# Shaping a helical minibinder for an SMI1/KNR4 family protein

The target is an SMI1/KNR4 family protein from Verrucomicrobiaceae, or possibly one domain of it. All structures and binding effects here, however plausible, are computed rather than measured.

Target sequence: MMNAGRFVSLWNDLVKQVRIQAEAAGVPEVADDLQLVKAPQSLLLNPLFLPDAARFLVEAGLPGGCAPFLTFEAIAQGPISLTQLLDDDEVIPTELSRLESFFVLGSDNYGDSLCLDASRGGAIVCLNHEDRFQTSQFVASSVATLAEALLLINTKVPYSEFIRQLSLVDSPAANESAYLPVGANLPG

Starting design: QEDDEEENSEELAEEFKEFKEAFQNFIKEFSQDNEFSEKEFKFFKKMMLNGFQEALIYSIKKNQ

The predicted pose of the binder on its target:
């Protein structure tokens, strides 16, 4: 499993390379957006958050924006419960208890939320915003293995090598029907 | 050869000039036009930045 220090080192090497090119192209914002965003220290005190996940988010974080069209900048305010995104007229009472265990880490280019499921060991899932979060797709078994998958995708290893390496650390995440392999292998 | 690094930077800047101009125009239009919600504008800005990230990383990888 990828530790926080190693992830930070490898991701920052990528950011350095991108920054050189982004500045030469006159769009330094591209590299700024790629930088890691950390959760506030107060997350370590949240009893509803798994300690290992909280430590990873505080010590390493996740990229503000990265492939495949993901953003995780929301963690800077502290991952909030998914129910805090719901308007009053969107509340379905029988769903509140289920949704309370999902903590928002980020979103994708469809507007769907990537959440940590505190009730299922800290697995990461993508929840469909169009059906009031009833449909979910598995993303990764933990925030640490999510981070490792993102590193493989964003350093552009070949697809078969991405699947092979991911399967060694998070076999369910490497399944061909899982979120990241589907997103990483879209036909041109 | 190693001397191609300056030429490669100039070619990269030229190839992405259109992206730079589109991005800057998009930001300018947001400040002058209230048709988009703040949430929608942030979403589209992220899509442009992510697309640009992909192009830059691919270019870096291709040259290594």
């Amino acid at each position: 499993m990828m530790n926080a220090g190693r992830f930070v080192s490898l991701w920052n090497d990528l950011v350095k390379q991108v920054r050189i090119q982004a500045e030469a192209a006159g769009v330094p914002e591209v590299a700024d957006d790629l930088q890691l965003v950390k959760a506030p220290q107060s997350l370590l005190l949240n009893p509803l958050f798994l300690p290992d996940a909280a430590r990873f988010l505080v010590e390493a974080g996740l990229p503000g924006g990265c492939a495949p069209f993901l953003t995780f900048e929301a963690i800077a305010q502290g991952p909030i419960s998914l129910t805090q995104l719901l308007d009053d007229d969107e509340v379905i009472p029988t769903e509140l208890s289920r949704l309370e265990s999902f903590f928002v880490l980020g979103s994708d280019n469809y507007g769907d939320s990537l959440c940590l499921d505190a009730s299922r060991g800290g697995a990461i899932v993508c929840l469909n915003h169009e059906d009031r979060f009833q449909t979910s797709q598995f993303v990764a078994s933990s925030v640490a293995t999510l981070a490792e998958a993102l590193l493989l995708i964003n350093t552009k290893v070949p697809y078969s090598e991405f699947i092979r390496q991911l399967s060694l650390v998070d076999s369910p995440a490497a399944n061909e029907s899982a979120y990241l392999p589907v997103g990483a292998n879209l036909p041109g | 050869q190693e001397d191609d690094e300056e030429e490669n930077s100039e070619e990269l800047a030229e190839e992405f000039k259109e992206f730079k101009e589109a991005f800057q125009n998009f930001i300018k239009e947001f400040s002058q036009d209230n048709e988009f919600s703040e949430k929608e504008f942030k979403f589209f800005k992220k899509m442009m930045l992510n697309g640009f990230q992909e192009a830059l990383i691919y270019s870096i990888k291709k040259n290594q």

The binder has 64 residues and two helices. Helix 1 lies along one edge of the site, with L12, F16 and K20 against target Q21, A25, G26 and V27.

Helix 2 supplies most of the interface. Its L49, F52, L56, I57 and I60 cover a largely nonpolar patch that includes target L14, V18, A22 and V30. Binder F43 and N50 reach target loop residues N109 and F69, respectively. Salt bridges join binder K46 to target D33 and E73, and binder E54 to target K156.

Each round mutates the reference, meaning the best design so far. Mutations always refer to the binder.

## 1. A13->V, F43->L, F52->G

Under this variant, interaction with the target is predicted to be strongly disfavoured. In the reference, A13 on helix 1 grazes target A24 and A25, F43 rests on target N109, and F52 covers target V27 and V30.

The variant has no reliable placement, so its contacts are unknown. Glycine removes a nonpolar side chain and tends to loosen a helix, making F52->G a plausible culprit, though the mutations cannot be separated.

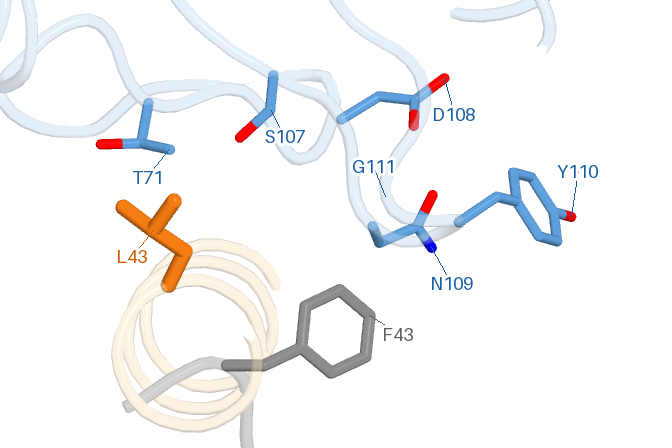
F43->L near target D108, N109 and Y110, with the old side chain gray, the new one orange and target residues blue. Throughout, dashed lines are the polar contacts of just the one model drawn; the description keeps to bonds found in a majority of the models.

## 2. A13->W, K46->N, G51->M

This binder is predicted to bind more weakly than the reference. K46 normally pairs with target D33 and E73 and hydrogen-bonds to the backbone of target G64. Asparagine is shorter and neutral, so it cannot make those salt bridges.

The other mutations add bulk where small residues skim the target, A13 by A24 and A25, and G51 by F69. With no trustworthy pose, both lost charge and crowding remain possible explanations.

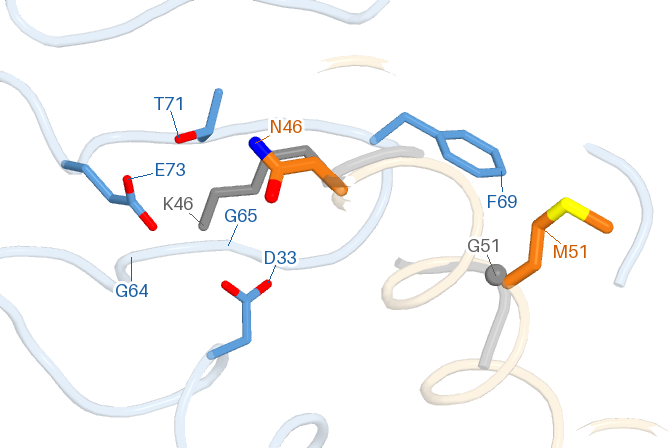
K46->N and G51->M near target D33, G64, F69 and E73.

## 3. F43->M, G51->E, F52->W

With these mutations, predicted binding goes down sharply. Methionine replaces the ring against target N109, glutamate puts a charge near target F69, and tryptophan enlarges the side chain over target V27 and V30. Any of these might fit poorly, but the complex is too uncertain to say which.

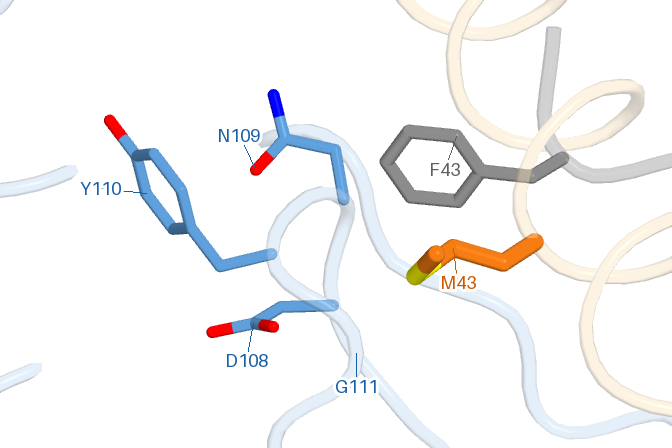
F43->M near target D108, N109 and Y110.

## 4. F23->Q

The affinity prediction for F23->Q points down. F23, on helix 1, only brushes target E29, and the glutamine variant cannot be placed with confidence. So light a contact does not explain the loss. The ring may help support the binder's own fold.

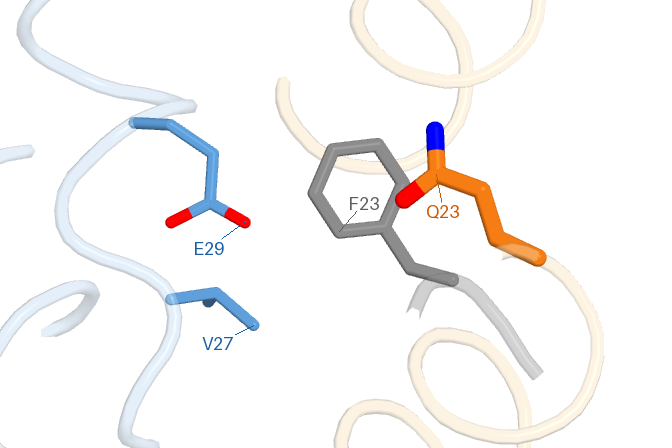
F23->Q near target V27 and E29.

## 5. L12->T, F43->I, Q64->L

This variant is expected to be far less favourable for binding. Threonine shortens the side chain resting on target Q21, isoleucine replaces the ring at target N109, and leucine cannot keep Q64's side-chain hydrogen bond to target Q17. No dependable pose emerges.

Every replacement of F43 has accompanied a large predicted loss. That is grounds for caution, although each came with other mutations.

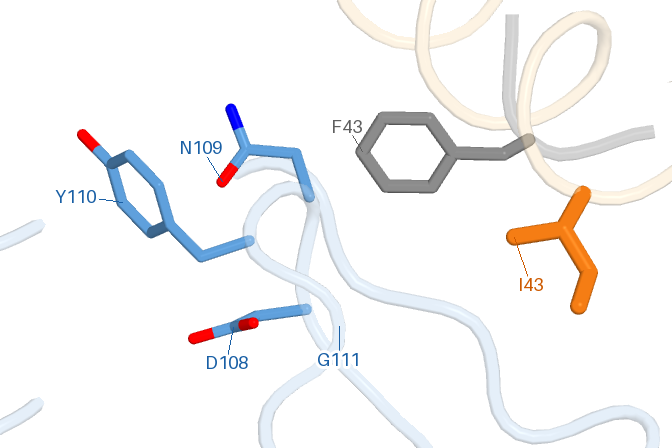
F43->I near target D108, N109 and Y110.

## 6. D3->Y

The D3->Y binder is predicted to bind about as strongly as the reference. Position 3 sits near the start of helix 1, and neither residue makes lasting contact with the target. An aromatic ring presumably adds little when it has no partner.

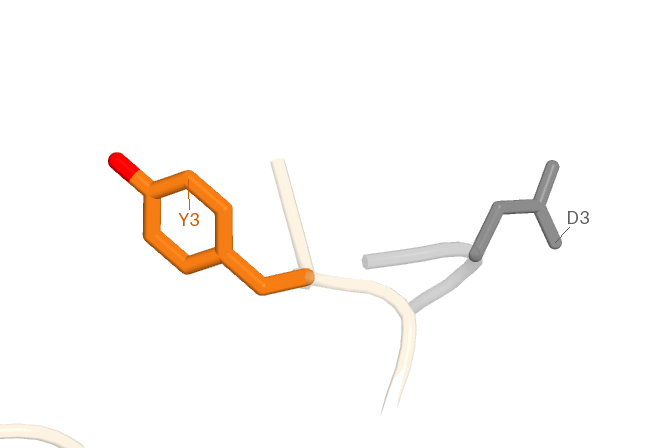
D3->Y, with the old binder laid onto the new pose and no target residue close enough to draw.

## 7. N50->I

With N50->I, predicted binding goes up. Asparagine, in the middle of helix 2, leans only on target F69. Isoleucine keeps that contact and also reaches target G65 and C66, while binder E54 gains contact with target A67.

A nonpolar side chain probably suits this loop because it fills the space without burying an unpaired amide. The variant becomes the reference.

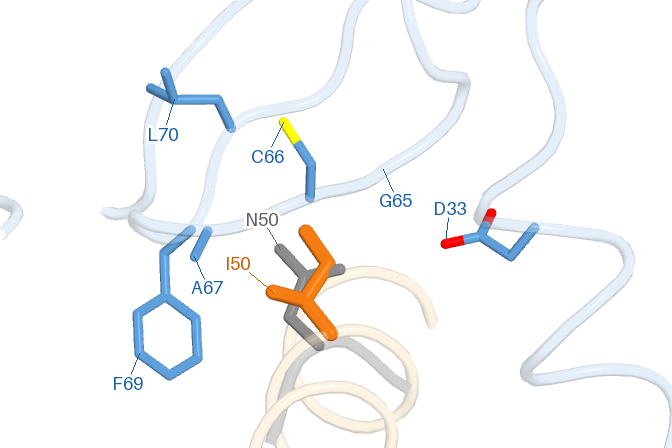
N50->I beside target G65, C66, A67 and F69.

## 8. K46->I, L49->M, L56->D

Predicted affinity falls for this combination, and its position on the target is unresolved. Isoleucine gives up K46's salt bridges to target D33 and E73. Methionine alters the side chain lying across target E29, V30 and D33. Aspartate brings a charge to where L56 meets target Q21, A22 and V30.

Losing ion pairs and burying a charge are both likely costs, but neither is tested alone.

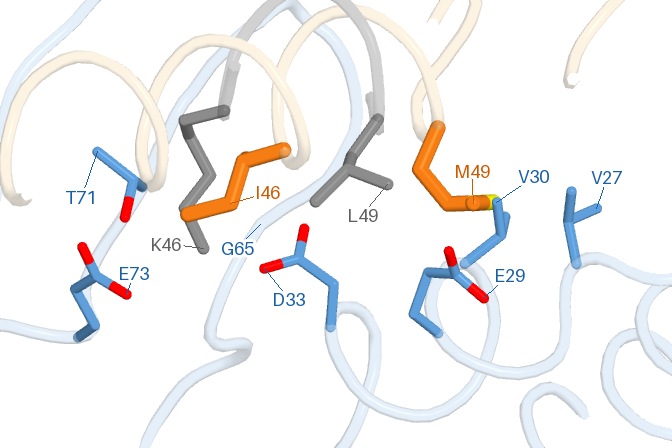
K46->I and L49->M near target E29, V30, D33 and E73, with the variant laid onto the earlier design's pose.

## 9. Q1->S, E2->Q, F23->Y

Under this variant, modelled interaction with the target is favoured. Positions 1 and 2 have no steady partner before or after. Where F23 merely brushed target E29, tyrosine lies against V27 and E29 and hydrogen-bonds to the latter.

Tyrosine keeps the ring and adds a hydroxyl suited to a carboxylate. It is the likeliest source of the gain, though this round does not isolate it. All three mutations are carried forward.

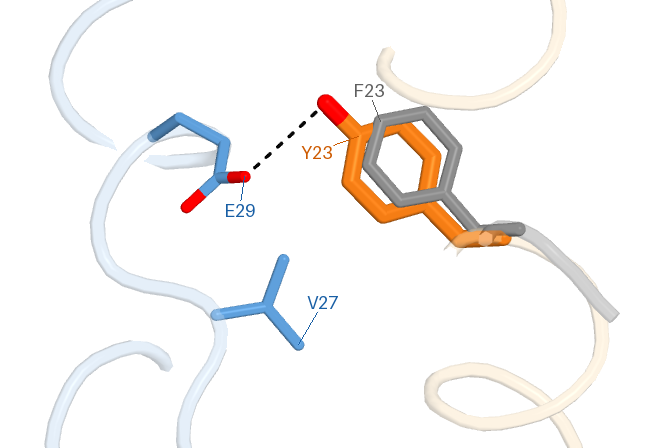
F23->Y beside target V27 and E29.

## 10. I57->Q

The I57->Q binder is computed to bind more weakly than the reference. I57, late in helix 2, contacts target L14, V18 and K156. Glutamine keeps V18 and K156 and hydrogen-bonds to the backbone of target N154, but loses L14.

Elsewhere, binder Q53 and K61 gain hydrogen bonds to target N154 and K156, while those from Y23 to target E29 and from Q53 to target V30 disappear. In this setting, the new polar contacts apparently fail to repay what is lost.

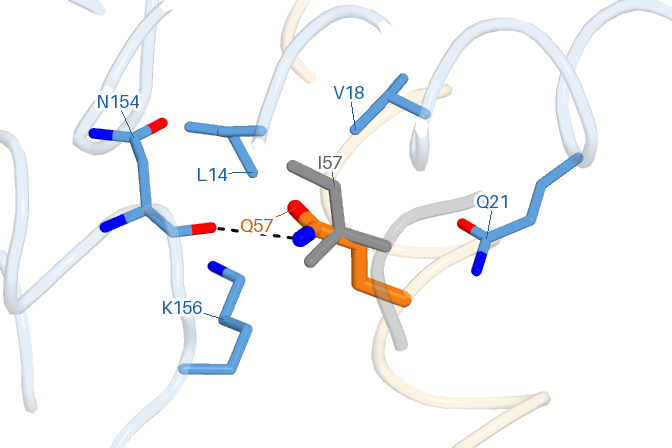
I57->Q among target L14, V18, N154 and K156.

## 11. Y23->P

With Y23->P, expected binding goes down. Proline loses tyrosine's contacts with target V27 and E29, including the hydrogen bond, and may also bend helix 1. Binder F16 gains contact with target V27, E29 and V30, while K20 leaves target G26 and V27 and L56 leaves target Q21.

Together with round 4, this suggests that position 23 prefers an aromatic ring.

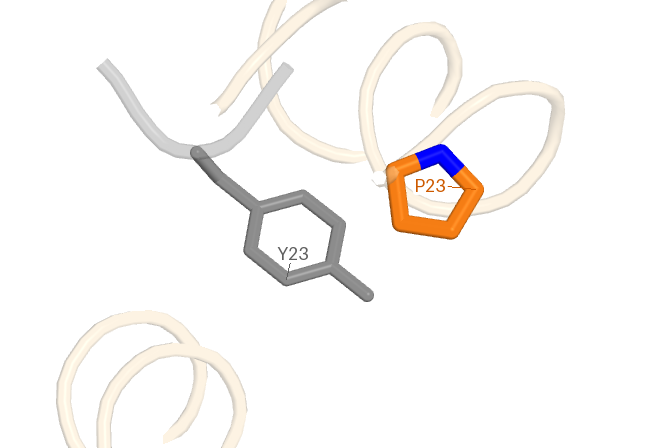
Y23->P, with the old binder laid onto the new pose and no target residue near enough to show.

## 12. G51->A, F52->M, E54->D

The affinity prediction for these helix 2 mutations points up. A51 settles against target F69, which glycine hardly reached. M52 keeps target V30 but lets go of V27, and D54 preserves the salt bridge to target K156. Binder K20 trades contact with target G26 for a hydrogen bond to the backbone of A25, and Q53 loses its bond to target G65.

Alanine may both steady the helix and fill a small gap, but the credit belongs to the set. This becomes the reference.

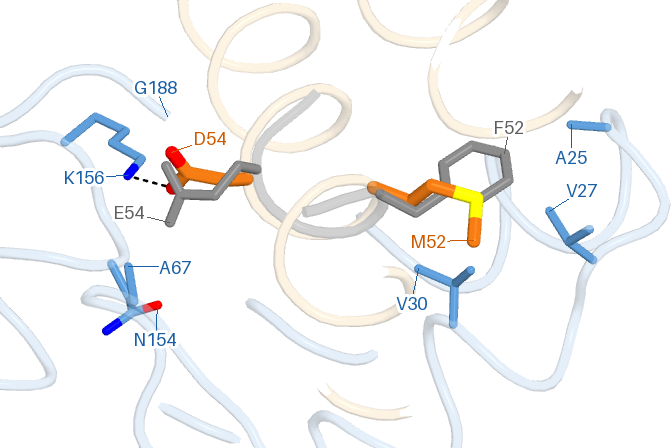
E54->D and F52->M near target V27, V30 and K156.

## 13. K45->R, L56->I, I57->Q

Under this variant, predicted interaction is essentially unaffected. R45 just reaches target E29, where lysine had no steady partner. I56 adds target V18 to its contacts with Q21 and A22. Q57 gives up target L14 and V18, keeps K156 and hydrogen-bonds to N154. Binder I60 loses target Q21, and Q64 its bond to target Q17.

I57->Q alone was unfavourable in round 10. Here I56 may compensate by covering V18, although the background also differs. The reference stays.

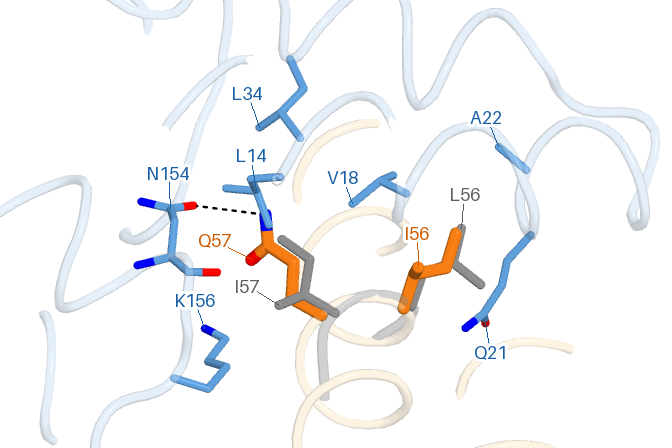
I57->Q and L56->I near target L14, V18, Q21, A22 and N154.

## 14. Y58->F

The Y58->F binder is expected to match the reference closely. Both rings, late in helix 2, lie against target K156, so the hydroxyl seems dispensable here. The reference keeps tyrosine.

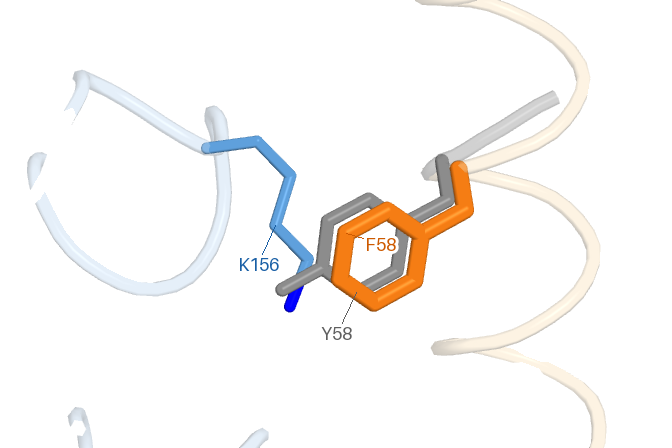
Y58->F beside target K156.

## 15. Q53->S

With Q53->S, predicted binding stays about level. Q53, central in helix 2, rests on target V30 and L34 and hydrogen-bonds to D33 and the backbone of V30. Serine loses these bonds and only skims V30 and L34.

The contacts do not explain this tolerance. Possibly the bonds only repay the cost of taking glutamine out of water. Q53 is retained.

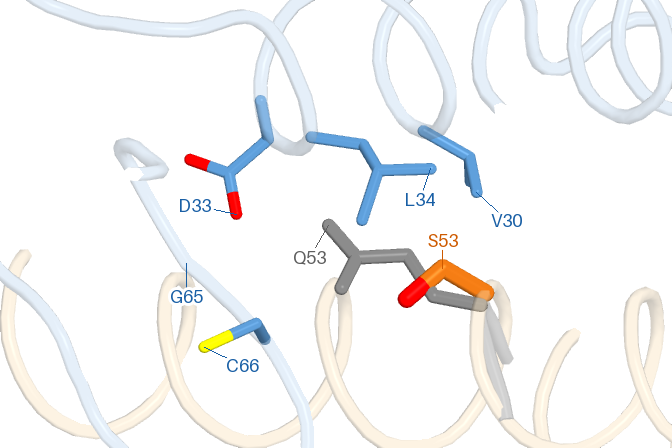
Q53->S near target V30, D33 and L34.

## 16. F26->L, F30->A, Q53->S

Predicted affinity is roughly flat for this combination. Binder positions 26 and 30, on helix 1, make no sustained target contact before or after shrinking. S53 again gives up glutamine's hydrogen bonds for a faint touch on target V30 and L34, consistent with round 15. The reference is unchanged.

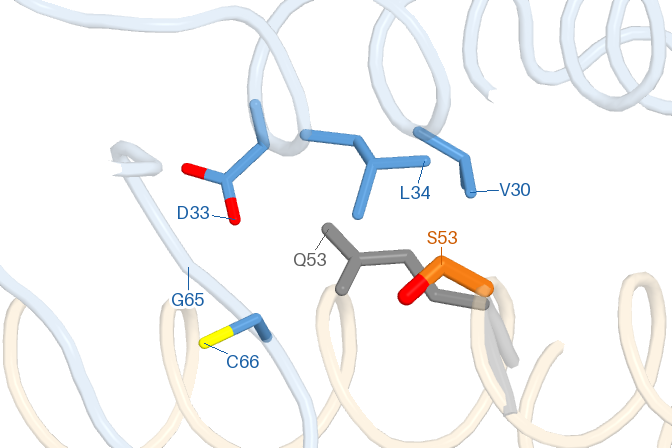
Q53->S with target V30, D33, L34 and G65.

## The resulting design

The best design is that of round 12, carrying Q1->S, E2->Q, F23->Y, N50->I, G51->A, F52->M and E54->D. It is predicted to bind far better than the start, with a confidently modelled interface.

Final design: SQDDEEENSEELAEEFKEFKEAYQNFIKEFSQDNEFSEKEFKFFKKMMLIAMQDALIYSIKKNQ

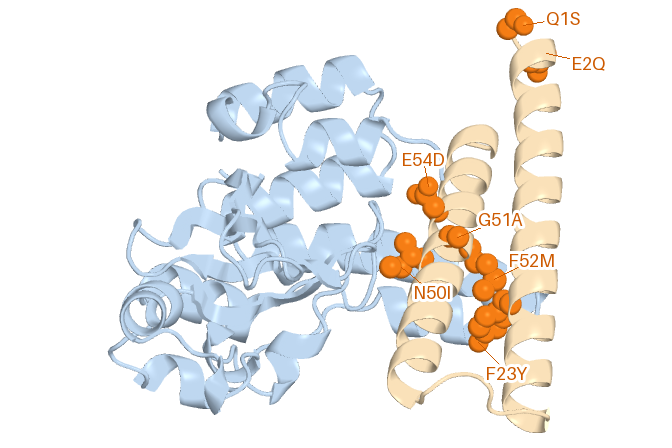
The final complex, with the target pale blue, the binder pale orange and side chains that differ from the start as orange spheres.

## What this target wants

The predictions favour a largely nonpolar face on helix 2. Isoleucine at binder position 50, against the target's G65, C66 and F69 loop, is the best-isolated gain. The favoured design puts a small alanine at 51 beside F69, while L49, M52, L56, I57 and I60 cover the patch around target V18 and V30.

Around that face, the predictions favour an aromatic residue at 23, probably best as tyrosine bonded to target E29. They also support keeping lysine at 46 for target D33 and E73, an acid at 54 for target K156, and phenylalanine at 43 against target N109, though none of these three is tested alone. Positions 3, 53 and 58 tolerate the substitutions tried.

They argue against glutamine or proline at 23 and against glutamine at 57 on its own. On evidence from combined mutations only, they also discourage neutralising 46, burying a charge at 56, and placing glycine or tryptophan at 52.